Side-chain changes in a nanobody directed at a bS18 N-acetyltransferase

The target is the [ribosomal protein bS18]-alanine N-acetyltransferase of Alcanivoracaceae, possibly a single domain of it: MAEITDHVRLRTMTSADLERVLAVEQACQLTPWSMANFRSCLSSGYRCKVATHEGEITGFMVLSAVLDEAHLLNIAVAPAWQRRGIARWMLEQAIARAVDEDMSVMYLEVRAGNRGARKLYKQLGFEICGRRPGYYRAEEGHEDAVLMTLML

The starting binder is a nanobody (VHH): QVQLVESGGALVQPGGSLRLSCAASGFSVSDYNMRWYRQAPGKEREWVAYILFITGGVSYEDSVKGRFTISRDDARNTVYLQMNSLKPEDTAVYYCAKDLGGGAGDDFLSWGQGTQVTVSS

Predicted complex (target, then binder):
Amino acid sequence: MAEITDHVRLRTMTSADLERVLAVEQACQLTPWSMANFRSCLSSGYRCKVATHEGEITGFMVLSAVLDEAHLLNIAVAPAWQRRGIARWMLEQAIARAVDEDMSVMYLEVRAGNRGARKLYKQLGFEICGRRPGYYRAEEGHEDAVLMTLML
Amino acid sequence: QVQLVESGGALVQPGGSLRLSCAASGFSVSDYNMRWYRQAPGKEREWVAYILFITGGVSYEDSVKGRFTISRDDARNTVYLQMNSLKPEDTAVYYCAKDLGGGAGDDFLSWGQGTQVTVSS
């Protein structure tokens, strides 16, 4: 099992975290969010969380929860911490909370070509429910988003 | 390219009704959470109503509950705000917005220039 996650904590993201969060985002994403995007999420009351190990930010996630729907807006794990189950663990925490709150569904967008993330989401019970043509920018042109839902 | 065009704002008397329209292009309104916001003179922009695309659920700011109704027409790619029992405090510029797209790094919200609603006796 993922022994490292016994020592990882999930806590609320603050403005003081944003430089380190942005560094993780920039290291992980083809088209990373801006600092303004993160500030907007904090000020708008979205669920912004960081995963930490001994004070080091290992990853983060941002969710919107509205009525009975939860929307995973972004998730990333720092490259040095990848492949240790941290992304799965963060998602399991978010899913458990959504169930406790009687949410009906959690949903997300993912790049059509991101097979690793899609496999993880499928293993967690997400199913494909649609596509958004050209949703993501790519190195050349655009890439579709696959829309996935987890009925709770 | 995403575009939202609000219309239907007018001067009305207290107690009156008004229907706002938000015509969308560059995306389908049935694929995103859609919202109405408003901004009164000298105040910050505040949310008014939203409609969720998966469950179809709607939510309203407390001061408009029971008086305003958000809906959408997928065939016309348009979102509506039906406003009844209007009060002077409803006076504002009303904006339609497409909700945050996850993971894209693009717009969190896209909205147009707005439409003015004025409630005055």

Residues are numbered sequentially along each chain, without an antibody scheme. The target site includes strand residues (V66, E69, V105, Y107, R132, L147), helical residues (N37, S40, C41) and loop residues (W33, Y46, L67, D68, Y135 to R137). Initially, the binder's CDR1 meets target Y107, R132 and Y135, CDR2 lies across the strands and target L67, and CDR3 reaches from the Y135 loop to the helix.

All structures and effects on binding described here are computed, not measured. Each round is compared with the reference, the best design up to that point.

Round 1 changes T to E at position 55 and L to F at position 100, and the variant is predicted to bind more weakly. In the reference, binder T55 hydrogen-bonds to target E69, while binder L100 rests against target Y46 and L73. A glutamate beside E69 could be repelled, but the variant cannot be placed reliably, and neither change can be singled out.

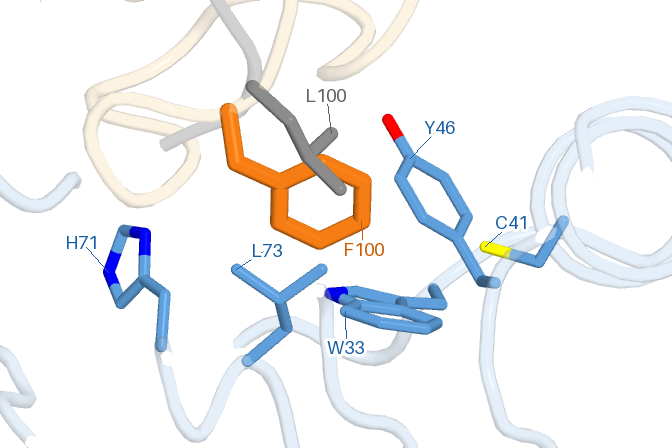
L to F at binder position 100, with the old side chain in gray, the new one in orange, and target W33, Y46 and L73 among the residues in blue. Here and below, any dashes link polar atoms that lie close in one sampled model; the text goes by what most predictions agree on, which may be fewer bonds.

Round 2 combines I to L at position 54 with V to T at position 58. The result is predicted to bind more tightly and becomes the reference. Binder L54 keeps the isoleucine's contacts with target V105 and Y107 and adds E69, whereas position 58 only grazes target L67 before and after. Elsewhere, a backbone hydrogen bond forms to target N37, and others to E69 and Y135 disappear. A better fit for leucine is plausible, although that change is not isolated.

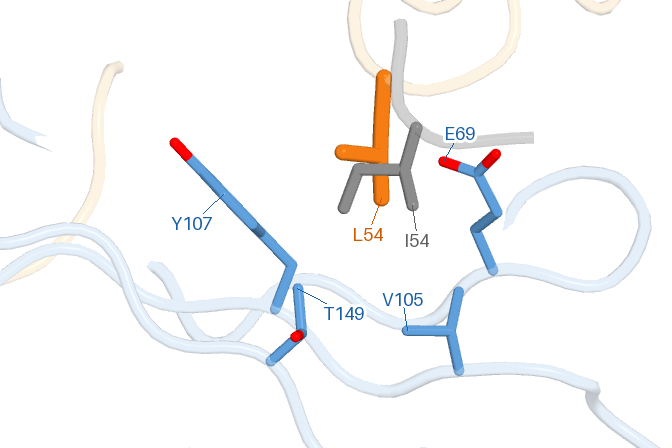
I to L at binder position 54, beside target E69, V105, Y107 and T149.

In round 3, N to Q at position 33 gives a design predicted to bind more weakly. Binder N33 lightly touches target H71 in this reference, and the longer glutamine brushes target S64 and V66 instead. CDR2 gains hydrogen bonds, but binder D31 stops packing against target R132 and binder D107 loses its bond to target N37. The extra length may unsettle the wider interface.

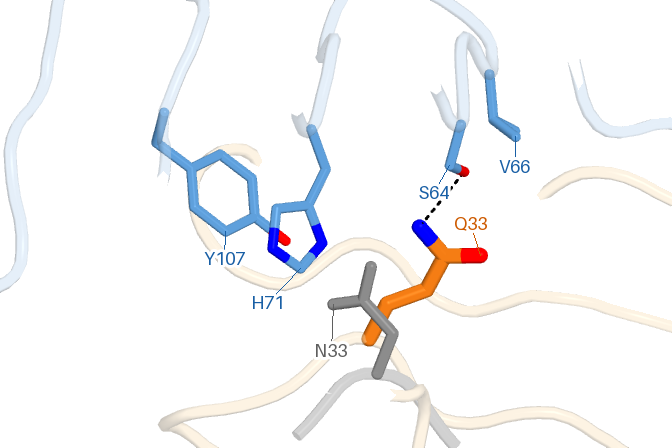
N to Q at binder position 33, with target S64, V66, H71 and Y107.

Round 4 changes L to N at position 100. This variant is predicted to bind more tightly and is carried forward. The leucine, by now lying against target W33, gives way to an asparagine with a backbone hydrogen bond to target Y135. The binder also shifts: its L54 and T55 gain backbone bonds to target E69 and its Y32 settles against target R132, while bonds to target Y46 and E109 are lost. The benefit may come from this repositioning as much as from the polar side chain itself.

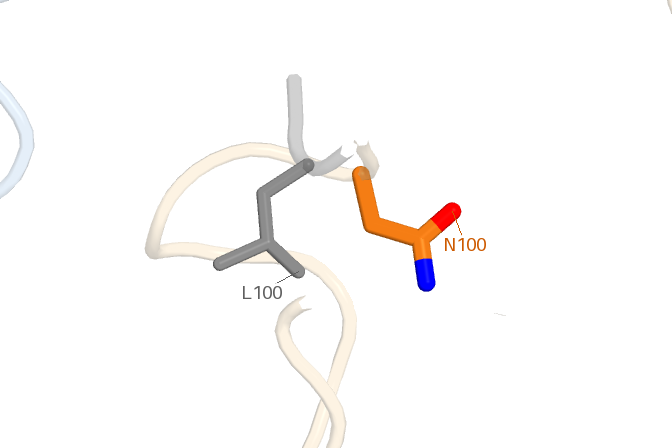
L to N at binder position 100, with the old binder laid onto the new pose.

With Y to N at position 50 and G to V at position 102, the round 5 design is predicted to bind much more weakly. Binder Y50 covers target V66, which the smaller asparagine scarcely reaches. Binder V102 keeps the glycine's backbone bond to target Y135 but trades the bond to target W33 for packing. Either the lost aromatic cover or a less flexible CDR3 could be responsible.

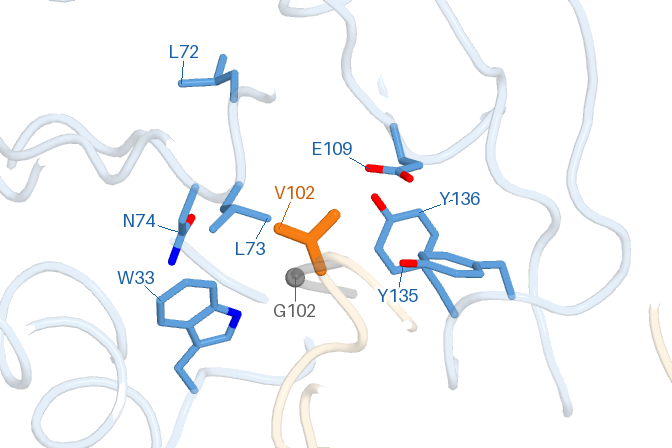
G to V at binder position 102, near target W33, L73, E109 and Y135.

Round 6 pairs N to Y at position 33 with F to T at position 108, and predicted binding is far weaker. In the reference, binder N33 hydrogen-bonds to target Y107, and binder F108 nestles against target W33, N37 and C41. No dependable pose emerges for the variant, so crowding at 33 and lost hydrophobic contact at 108 remain conjectures.

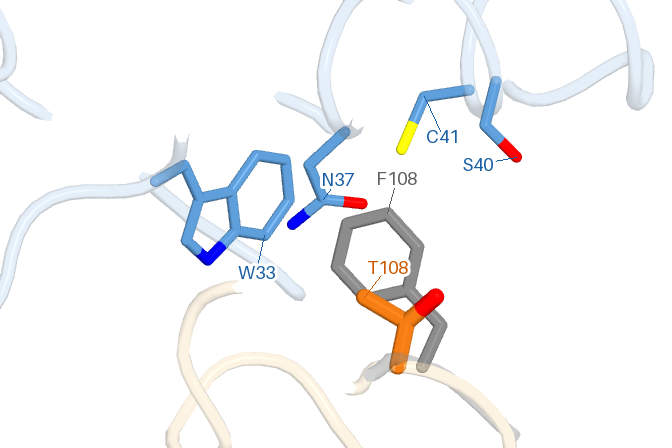
F to T at binder position 108, with target W33, N37, S40 and C41.

Round 7 changes only L to F at position 52, and the nanobody is predicted to bind much more weakly. Binder L52 lies on target V66, L67 and E69. The phenylalanine keeps E69 but turns toward target V105 and Y107, and binder L54 loses its hold on E69 and V105. The ring appears to abandon one hydrophobic patch and compete with its neighbor for another.

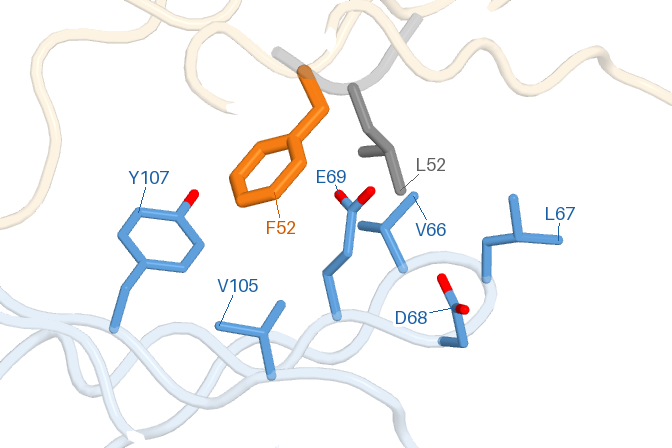
L to F at binder position 52, with target V66 to E69, V105 and Y107.

Round 8 introduces F to W at position 53 and L to F at position 54, a combination predicted to bind more weakly. Binder W53 still packs against target Y107 and adds a hydrogen bond to it, but leaves target L147. Binder F54 keeps target V105 and T149 and reaches M151, giving up E69 and Y107. The larger rings seem to match this strand surface less well.

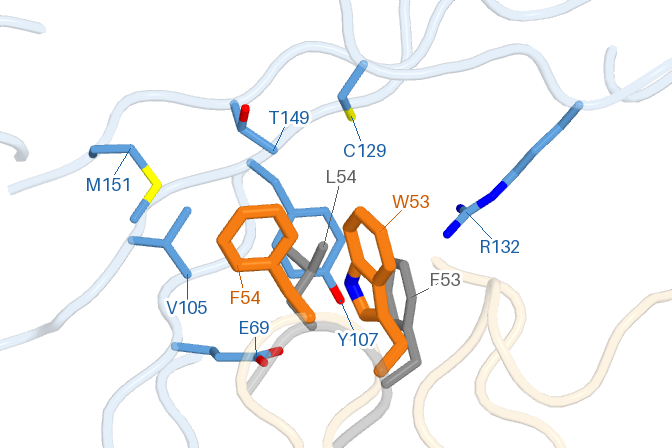
F to W at binder position 53 and L to F at 54, with target E69, V105, Y107, T149 and M151.

In round 9, L to I at position 52 accompanies F to Y at position 53, and the design is predicted to bind far more weakly. The original pair covers target V66, L67, E69, Y107 and L147. Both changes are chemically modest, and without a trustworthy pose the contacts cannot explain so large a loss.

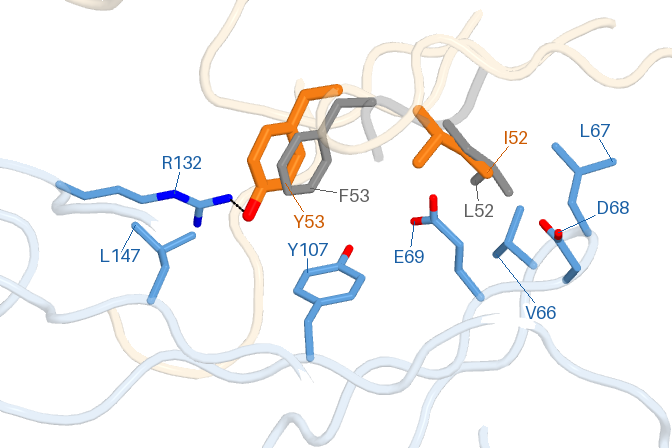
L to I at binder position 52 and F to Y at 53, with target V66, L67, E69, Y107 and L147.

Round 10 changes L to Y at position 54 and G to Y at position 102. Much weaker binding is predicted. In the reference, binder L54 fits among target E69, V105, Y107 and T149, and binder G102 makes backbone bonds to target W33 and Y135. Tyrosine may be too bulky at either place, though the variant's placement is too uncertain to tell.

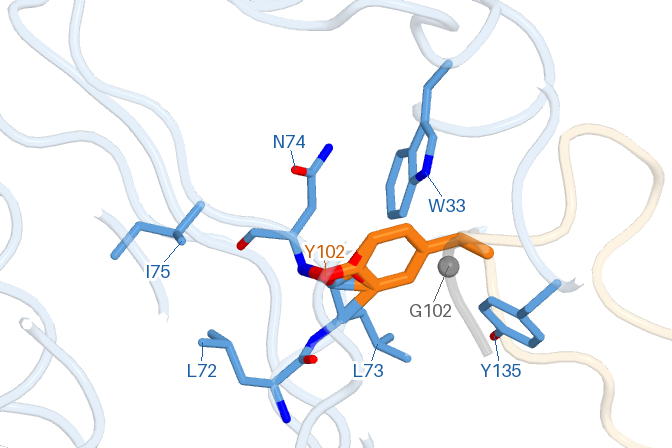
G to Y at binder position 102, near target W33, L73, N74 and Y135.

Round 11 joins L to F at position 52 with G to I at position 105, and the variant is predicted to bind more weakly. Binder F52 again leaves target V66 and L67, and binder L54 again loses contacts. Binder I105 packs against target T31, W33 and R137, where glycine only skimmed R137. The loss is smaller than with F52 alone, suggesting that the isoleucine partly compensates.

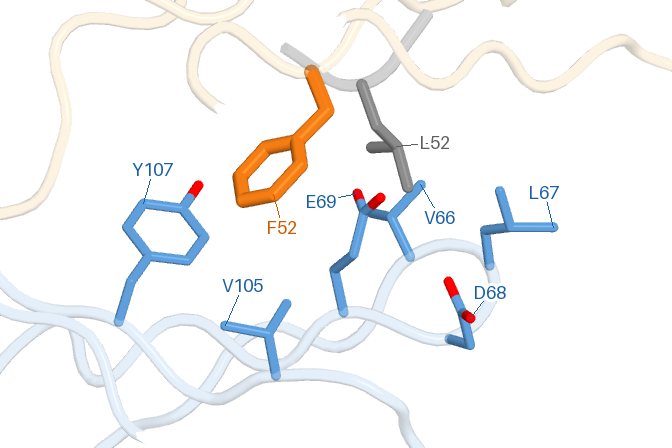
L to F at binder position 52, shown against target V66, L67, E69, V105 and Y107.

The round 12 design, carrying F to I at position 53 and T to M at position 58, is predicted to bind more weakly. Binder F53 lies against target Y107 and L147, whereas isoleucine makes only glancing contact with target R132 and L147. Position 58 stays at the fringe of target L67, so the missing ring is the likelier, though unproven, cause.

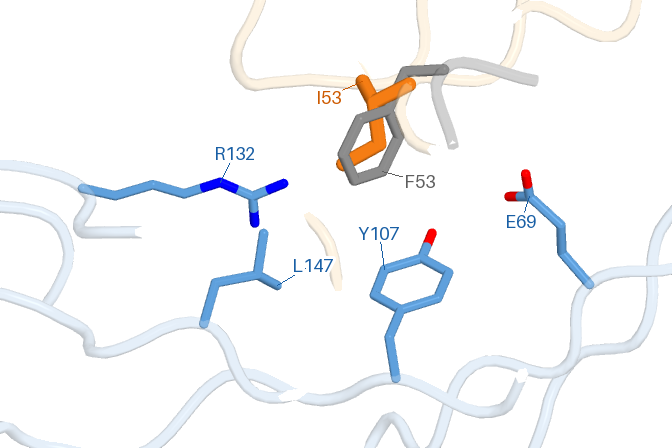
F to I at binder position 53, with target E69, Y107, R132 and L147.

Round 13 changes G to K at position 57 and S to L at position 59. The design is predicted to bind more tightly and replaces the round 4 reference. Where glycine hardly reached target L67, binder K57 packs against it and forms a salt bridge with target D68. Binder L59 keeps the serine's contact with L67 but offers a hydrophobic surface. Together these gains appear to outweigh the loss of backbone bonds from binder L54 and T55 to target E69.

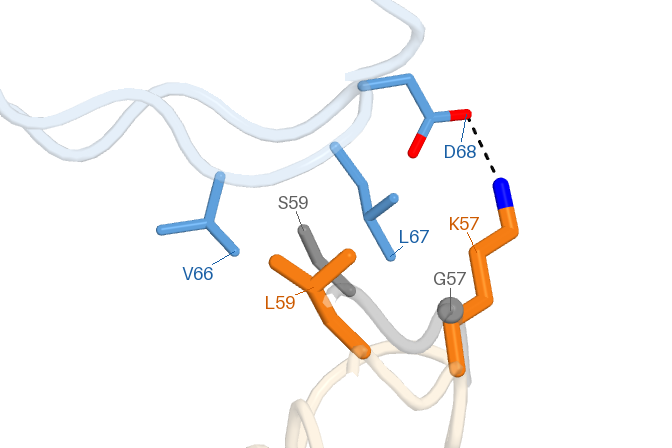
G to K at binder position 57 and S to L at 59, with target V66, L67 and D68.

Round 14 changes L to F at both positions 52 and 54, and the result is predicted to bind much more weakly. Binder F52 retains target E69 but loses V66 and L67. Binder F54 keeps target T149 but moves from V105 and Y107 to C129 and M151. Both rings seem too large for the places the leucines occupy.

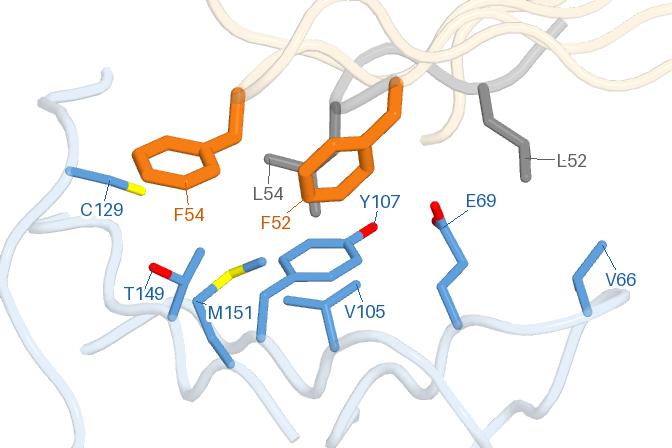
L to F at binder positions 52 and 54, with target V66, E69, V105, Y107, C129, T149 and M151.

In round 15, Y to L at position 32 yields a nanobody predicted to bind far more weakly. Binder Y32 contacts both target R132 and Y135, while leucine keeps only R132. The broad aromatic side chain is probably needed to span the two.

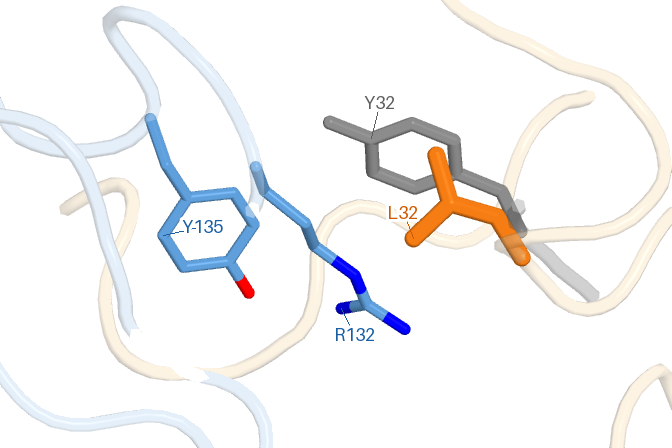
Y to L at binder position 32, with target R132 and Y135.

The best design overall is that of round 13, which differs from the start by L54, K57, T58, L59 and N100. It is predicted to bind much more tightly than the starting nanobody, with moderate confidence in the modelled interface. Its sequence is: QVQLVESGGALVQPGGSLRLSCAASGFSVSDYNMRWYRQAPGKEREWVAYILFLTGKTLYEDSVKGRFTISRDDARNTVYLQMNSLKPEDTAVYYCAKDNGGGAGDDFLSWGQGTQVTVSS

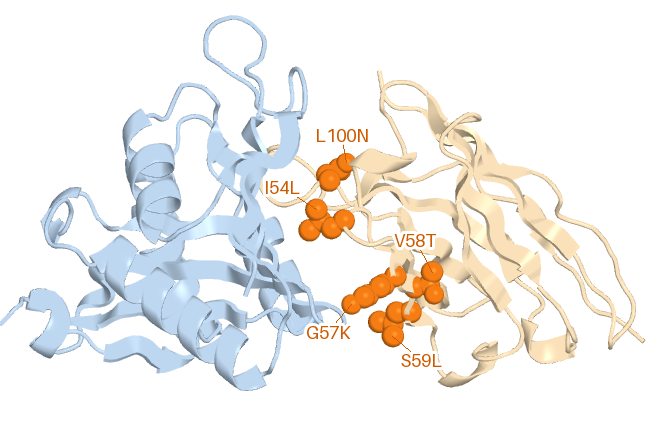
The final complex, with the target in pale blue, the binder in pale orange and side chains that differ from the start as orange spheres.

For this target, the predictions favor a CDR2 with closely sized hydrophobic side chains. Binder Y50, L52 and L59 cover the patch at target V66 and L67, F53 meets target Y107 and L147, and L54 meets target V105, Y107 and T149. The target's acidic residues take polar partners, binder T55 for E69 and binder K57 for D68. Beyond CDR2, the favored binder has aromatic Y32 across target R132 and Y135, F108 against target W33, short polar asparagines at 33 and 100, and glycines at 102 and 103 that bond through the backbone to target Y135.

The clearest changes to avoid in the binder, each predicted to weaken binding on its own, are leucine at 32, glutamine at 33 and phenylalanine at 52. Paired changes argue less directly against replacing Y50, F53 or F108, and against rings at 54, an acid at 55 or bulk at 102.